A binder for this site on HifB, a fimbrial protein of Haemophilus influenzae, had to deal with a surface where greasy and charged side chains lay close together. The target's strands presented isoleucine, leucine and valine alongside lysine, aspartate and glutamate, with loops adding further polar groups. The chemical problem was to cover the nonpolar surface without taking water from polar atoms and leaving them unpartnered.

Target sequence: MLDIPPKPDAAFLAKHGSFMQIAIRSRLKLFYRPAKLSLDPFDAMKKVVFKATPKGVLVDNQTPYYMNYIGLLHQNKPAKNVKMVAPFSQAVFEAKGVRSGDKLKWVLVNDYGADQEGDAIAQ

Starting nanobody (VHH): QVQLQESGGGLVQAGGSLRLSCTASGRTFIIRTMGWFRQAPGKDREFVAAIHRNDGGTDNAGSVKGRFTISRDNAKNTVYLQMNSLKPEDTAVYYCAASLFRVDVSEGDYHYWGQGTQVTVSS

Structure prediction before any mutation:
């Protein structure tokens, strides 16, 4: 059983009033220690690749973290079939007319139960 | 996918009160903001009030501040608009809206919309 995750910064802790309760109960079990220490969860969110496909957006999560997406916008319209993407896994979120270079906006719930928002460019 | 259904509209005399309801169904757990907009004949749709999931915070348009109160019942997936001290200029179709993000006054940031319910305030 792995040790607890890396220390979150003060801003992260301030956003998550129940963080200590969750962290105690949610010990990491399977992550290789050097990879976990070298890839911060916030940086990992930026490494997820979003690819334009005929059916929408292929979300390619080549990180060791679960990416619990709850929304993805293309041209301010929500994609369908938005879901959690497991570590080292892919999923297709359905959206019409996605082209390489299009701006996407996403929201996910992180491991501490907080919303995180970000942007991406469809490749 | 989220569906919204308004109810509670009708005819009321000036100075009276009315409570609108908006019930969400579908993937309601993804909703981060619910709000009310209104559109009077010949005018653009305008923001009325919003309530946010994470902290229960509310925002009201200046024209209705002190008269209208937005509230929620999470067990019923329902948001209410209590409208007091109604004036003839409050006559409009009232729309419930929902967003995947914490948003405020811009209708373009709301992704799901109800059909609208008519409120008519007679002098």

Every structure and binding effect described here was computed, and none should be taken as an experimental result. Numbering runs sequentially along each chain, without an antibody scheme. Each trial mutated the best design so far, the incumbent, and was compared with it.

### Trial 1: R102K

R102, in the binder's CDR3, only grazed target E117. Swapping it for lysine left predicted binding about the same, and the starting design stayed. K102 made no lasting target contact, so arginine's guanidinium group had probably contributed little.

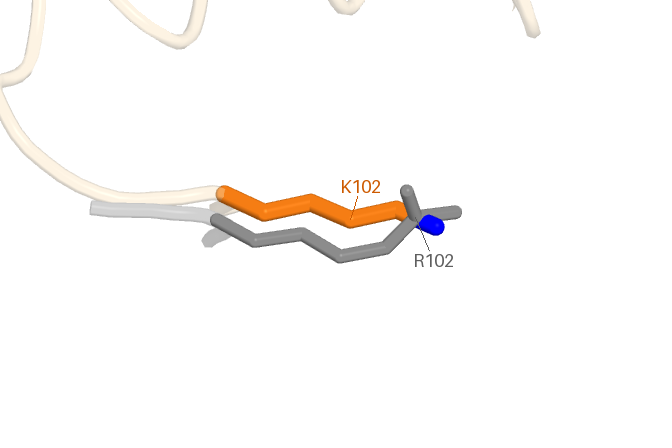
R102K, with the old side chain gray and the new one orange; target residues, blue in the close-ups, are too distant to appear here. Here and below, any dashes link polar atoms that lie close in one sampled model; the text counts only contacts that most of the models share.

### Trial 2: D109V

Valine replaced CDR3 residue D109, which lay just within reach of target N76. The variant was predicted to bind worse and was dropped. It could not be placed reliably on the target, and so faint an original contact does not explain the loss.

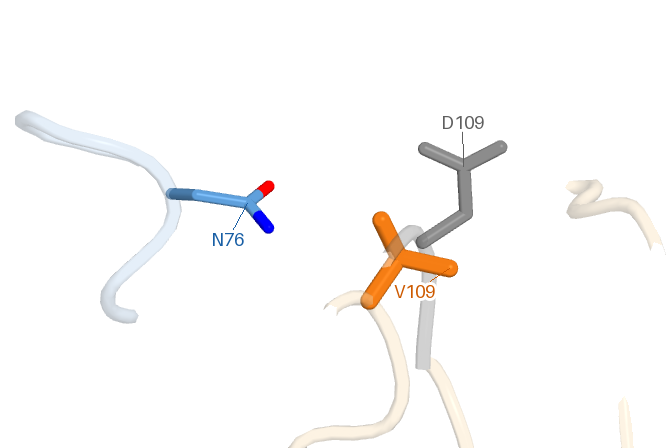
D109V beside target N76.

### Trial 3: H111Y

H111 in CDR3, resting against target L73 and P78, became tyrosine. This was predicted to destabilize the complex, so histidine stayed. No dependable pose emerged, but the longer aromatic side chain may have been too bulky for that spot.

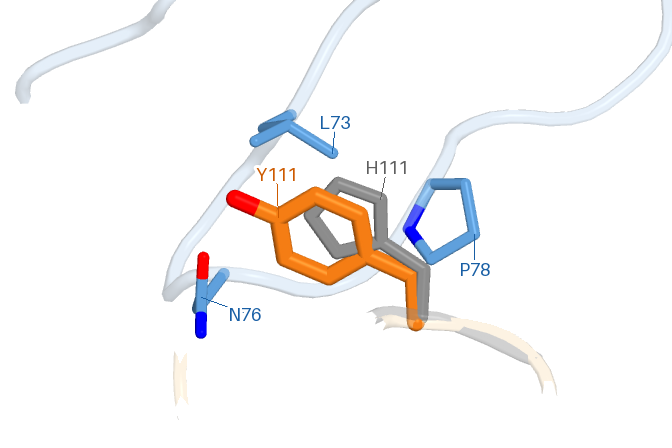
H111Y laid onto the incumbent's pose, with target L73, N76 and P78.

### Trial 4: R32K

In CDR1, R32 lay against target D115 and formed a salt bridge with it. With lysine there, the nanobody was predicted to bind worse and was set aside. Its placement was uncertain. Since the positive charge survived, arginine's reach or its flat, multi-donor tip probably mattered.

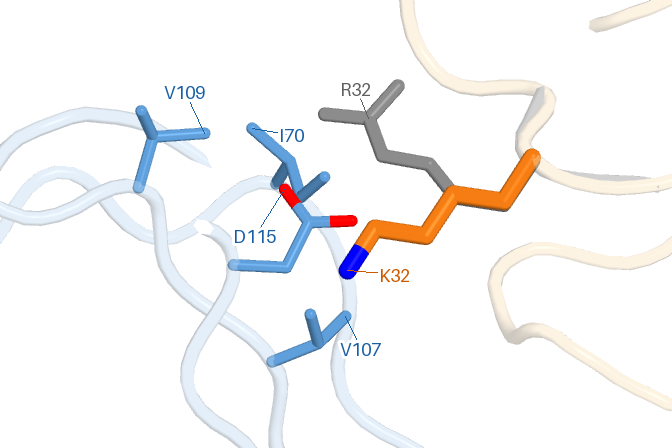
R32K overlaid on the incumbent's pose, near target I70, V107, V109 and D115.

### Trial 5: L100Y

Tyrosine was tried at CDR3 position 100, where leucine lightly brushed target I70, G71, L73, P78 and V107. The mutation was predicted to destabilize the complex and was not kept. Without a trustworthy pose, one can only suspect that a large, hydroxyl-tipped ring fitted this aliphatic patch poorly.

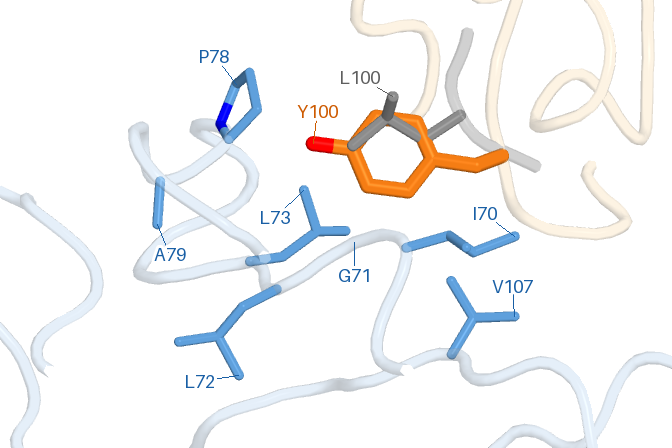
L100Y among target I70, G71, L72, L73, P78, A79 and V107.

### Trial 6: F101Q

F101 in CDR3 spread across target L73, K105, W106, V107 and E117. The glutamine variant was predicted to bind worse, leaving the incumbent in place. Its contacts could not be assigned, but an amide likely made a poor substitute on a surface built from nonpolar groups and the carbon stems of charged ones.

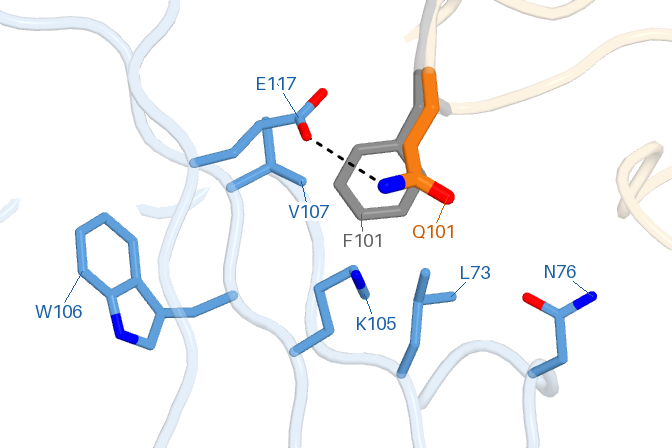
F101Q with target L73, N76, K105, W106, V107 and E117.

### Trial 7: R32S, G108V and Y112L

Serine replaced R32, the salt-bridge partner of target D115. In CDR3, valine replaced G108, whose backbone hydrogen-bonded to target N76, and leucine replaced Y112, which leaned on target P78. Together they were predicted to destabilize the complex and were discarded. No clear binding mode remained. Losing the salt bridge was a plausible cause, though no mutation was isolated.

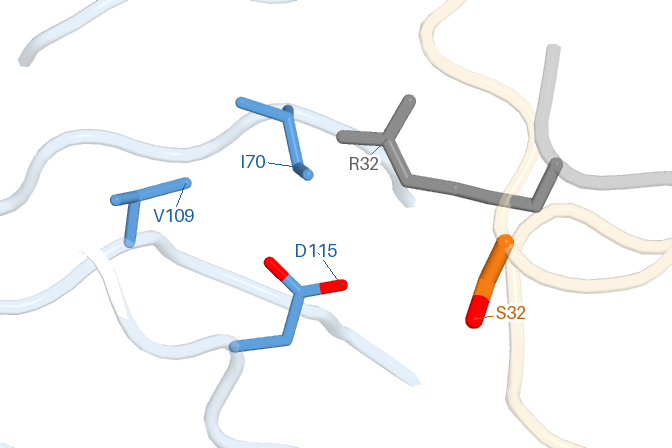
R32S near target I70, V109 and D115.

### Trial 8: L100P

Proline took the place of binder L100, with its loose contacts around target G71 and L73. Predicted stability hardly moved, and leucine was retained. P100 sat against target G71, while binder R32 gained contact with target I70. A compact nonpolar residue was apparently tolerated, even one that restricts the backbone.

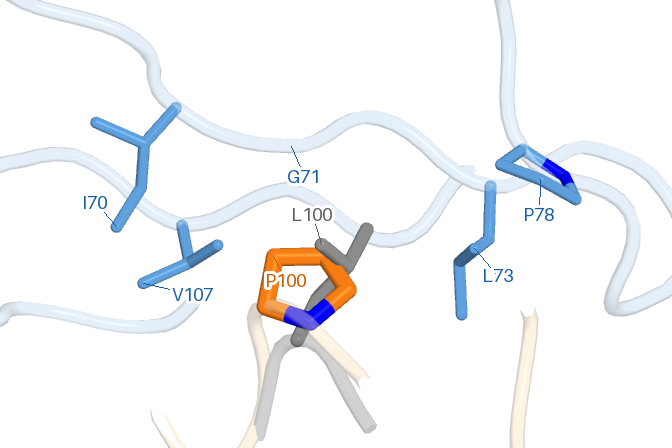
L100P with target I70, G71, L73, P78 and V107.

### Trial 9: R32S, F101Y and G108V

Here R32S removed the partner of target D115, F101Y added a hydroxyl to the ring over target L73 and V107, and G108V altered the residue bonded to target N76. The combination was predicted to bind worse and was not adopted. It had no reliable pose. Because it shared two mutations with trial 7, it said little about tyrosine itself.

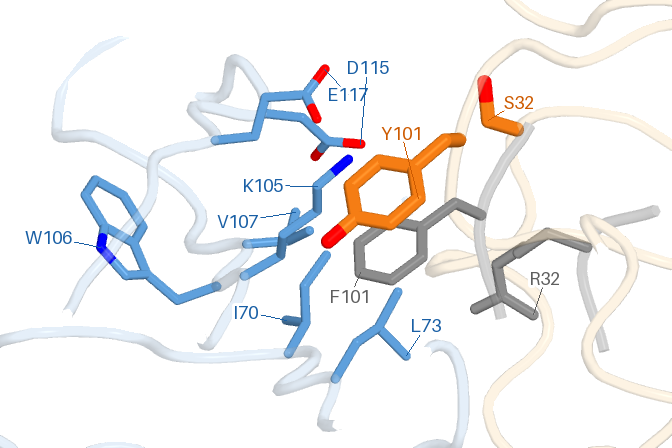
F101Y and R32S with target residues including I70, L73, V107, D115 and E117.

### Trial 10: F101N

Asparagine replaced binder F101, the ring spanning target L73, K105 through V107, and E117. This variant was predicted to bind far worse and was rejected. Although its position was unresolved, the result echoed glutamine's: an even shorter amide presumably covered still less of the nonpolar surface.

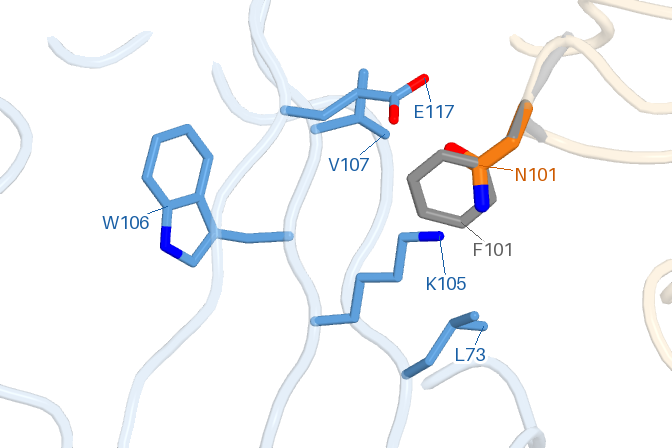
F101N laid onto the incumbent's pose, with target L73, K105, W106, V107 and E117.

### Trial 11: H111Q

Binder H111, in contact with target L73 and P78, was changed to glutamine. The mutation was predicted to stabilize the complex, and this design became the incumbent.

Q111 kept both contacts and also reached target N76, forming a hydrogen bond. Elsewhere, binder framework residue Q1 bonded to the backbone of target A79, and binder F29 and R32 met target I70 and E117, respectively. A slim, flexible amide probably suited this boundary between nonpolar and polar surface better than either ring had.

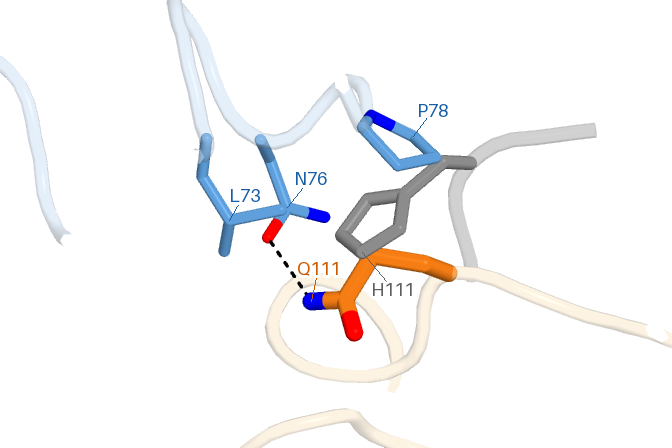
H111Q with target L73, N76 and P78.

### Trial 12: I30L, G108L and Q111L

Leucine went into three binder positions: CDR1 residue I30, which touched target I70, and G108 and Q111, both hydrogen-bonded to target N76. The result was predicted to bind far worse, so the H111Q design stood. No pose could be trusted. Leucine cannot make glutamine's side-chain hydrogen bond, and replacing glycine may have strained the loop, but the effects could not be separated.

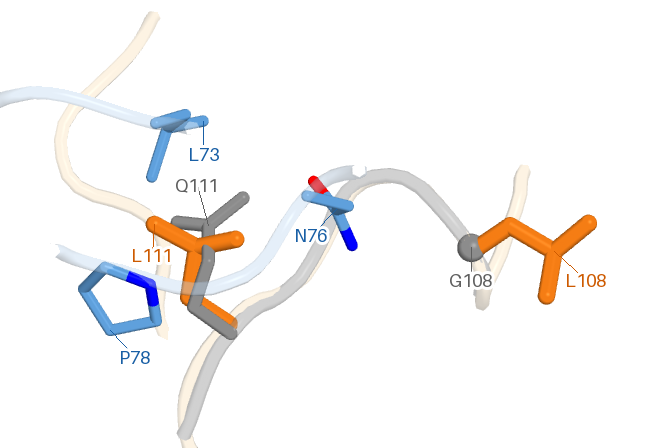
Q111L and G108L overlaid on the incumbent's pose, with target L73, N76 and P78.

### Trial 13: L100I

Binder L100, by now resting on target L73, became isoleucine. This design was predicted to bind better and took over as incumbent.

I100 nestled against target G71, L73 and V107, and the backbone of binder Y110 gained a hydrogen bond to target N76. Binder F29 lost target I70, and R32 lost its contact and a salt bridge with target E117. Moving the branch nearer the backbone likely filled the patch more snugly, without tyrosine's bulk.

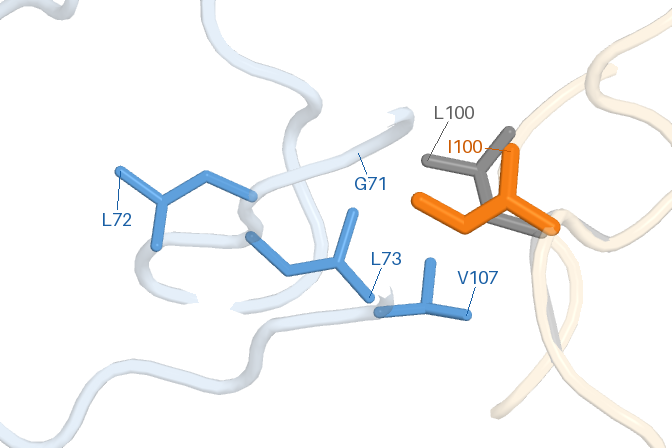
L100I, with the old binder laid onto the new pose, beside target G71, L72, L73 and V107.

### Trial 14: I30T

Threonine replaced binder I30, the neighbor of target I70. The complex was predicted to be about equally stable, and isoleucine stayed. T30 preserved the contact, while binder F29 regained target I70 and R32 regained its salt bridge to target E117. A smaller beta-branched residue seemed sufficient, and the extra contacts brought no evident benefit.

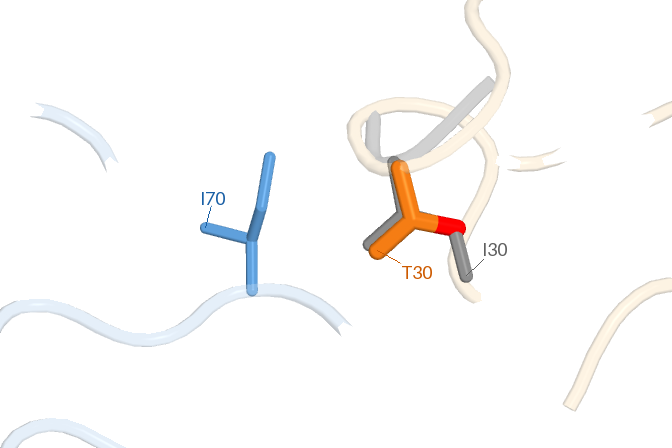
I30T beside target I70.

### Trial 15: F101I, D109E and Y112K

Within CDR3, isoleucine replaced F101 on its broad patch around target L73, glutamate replaced D109 at the fringe of target N76, and lysine replaced Y112 on target P78. The set was predicted to destabilize the complex and was dropped. I101 held target L73, K105 and E117 but lost W106 and V107. E109 still only skimmed N76, and K112 found no steady partner. Either loss of packing could have contributed.

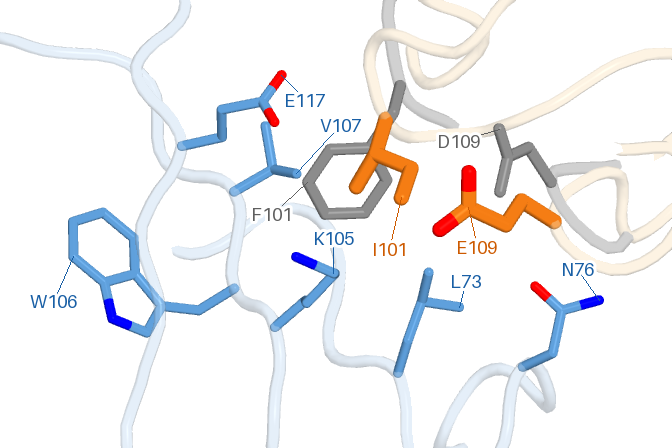
F101I and D109E with target L73, N76, K105, W106, V107 and E117.

### Trial 16: F101L, R102K and D109E

Leucine replaced binder F101 on that same patch, and lysine replaced R102, whose backbone now hydrogen-bonded to target E117. D109, marginally touching target N76, again became glutamate. The variant was predicted to bind better, and all three mutations were carried forward.

L101 contacted target L73, K105 and E117, K102 kept the backbone bond, and E109 remained peripheral. In CDR2, N54 gained a hydrogen bond to target D115. Since L101 touched the same residues as I101 had, the contrast with trial 15 might reflect leucine's shape, the retained Y112 or the added K102. No single mutation could be credited.

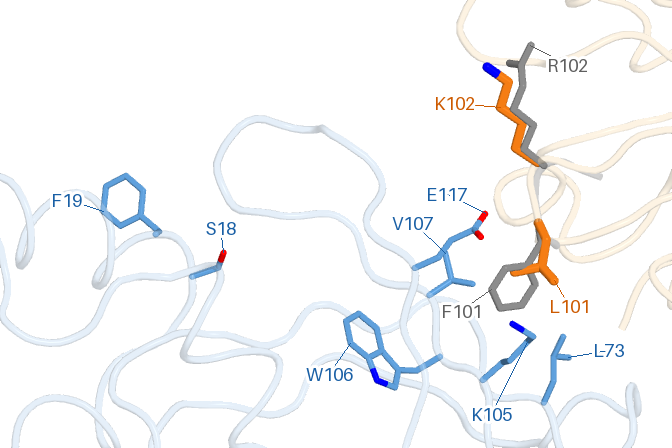
F101L and R102K with target residues including S18, F19, L73, K105 and E117.

### Trial 17: N54S

Binder N54, hydrogen-bonded to target D115, was shortened to serine. Predicted binding was essentially unchanged, so asparagine remained. S54 had no persistent target contact, suggesting that the bond had been worth little, perhaps because water could replace it.

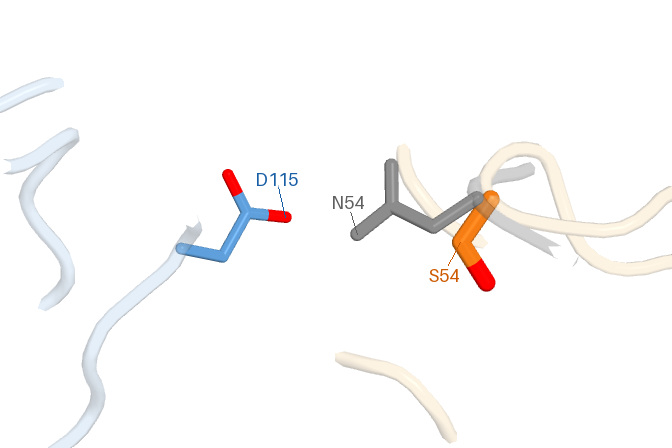
N54S near target D115.

### What the predictions favored

The best design came from trial 16 and carried L100I, F101L, R102K, D109E and H111Q. It was predicted to bind far better than the start, although its interface was modelled with only moderate confidence.

Final sequence: QVQLQESGGGLVQAGGSLRLSCTASGRTFIIRTMGWFRQAPGKDREFVAAIHRNDGGTDNAGSVKGRFTISRDNAKNTVYLQMNSLKPEDTAVYYCAASILKVDVSEGEYQYWGQGTQVTVSS

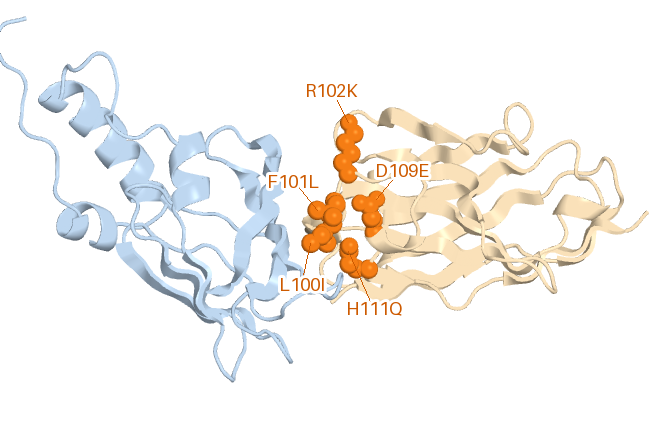
The whole final complex, with the target pale blue, the binder pale orange and the mutated side chains as orange spheres.

CDR3 carried most of the modelled interface. The predictions favored a compact aliphatic residue at binder position 100, preferably isoleucine, over target G71, L73 and V107. Position 101 suited a hydrophobe such as leucine or phenylalanine against target L73, K105 and E117. Glutamine was preferred at 111, where it joined the backbones of binder G108 and Y110 in hydrogen-bonding to target N76. In CDR1, arginine at 32 was the favored partner for target D115.

Keeping binder G108 and Y112 looked prudent, though they were changed only in combinations, while positions 30, 54 and 102 tolerated modest swaps. The predictions argued against tyrosine at 100 or 111, polar amides at 101, and treating lysine as a stand-in for R32.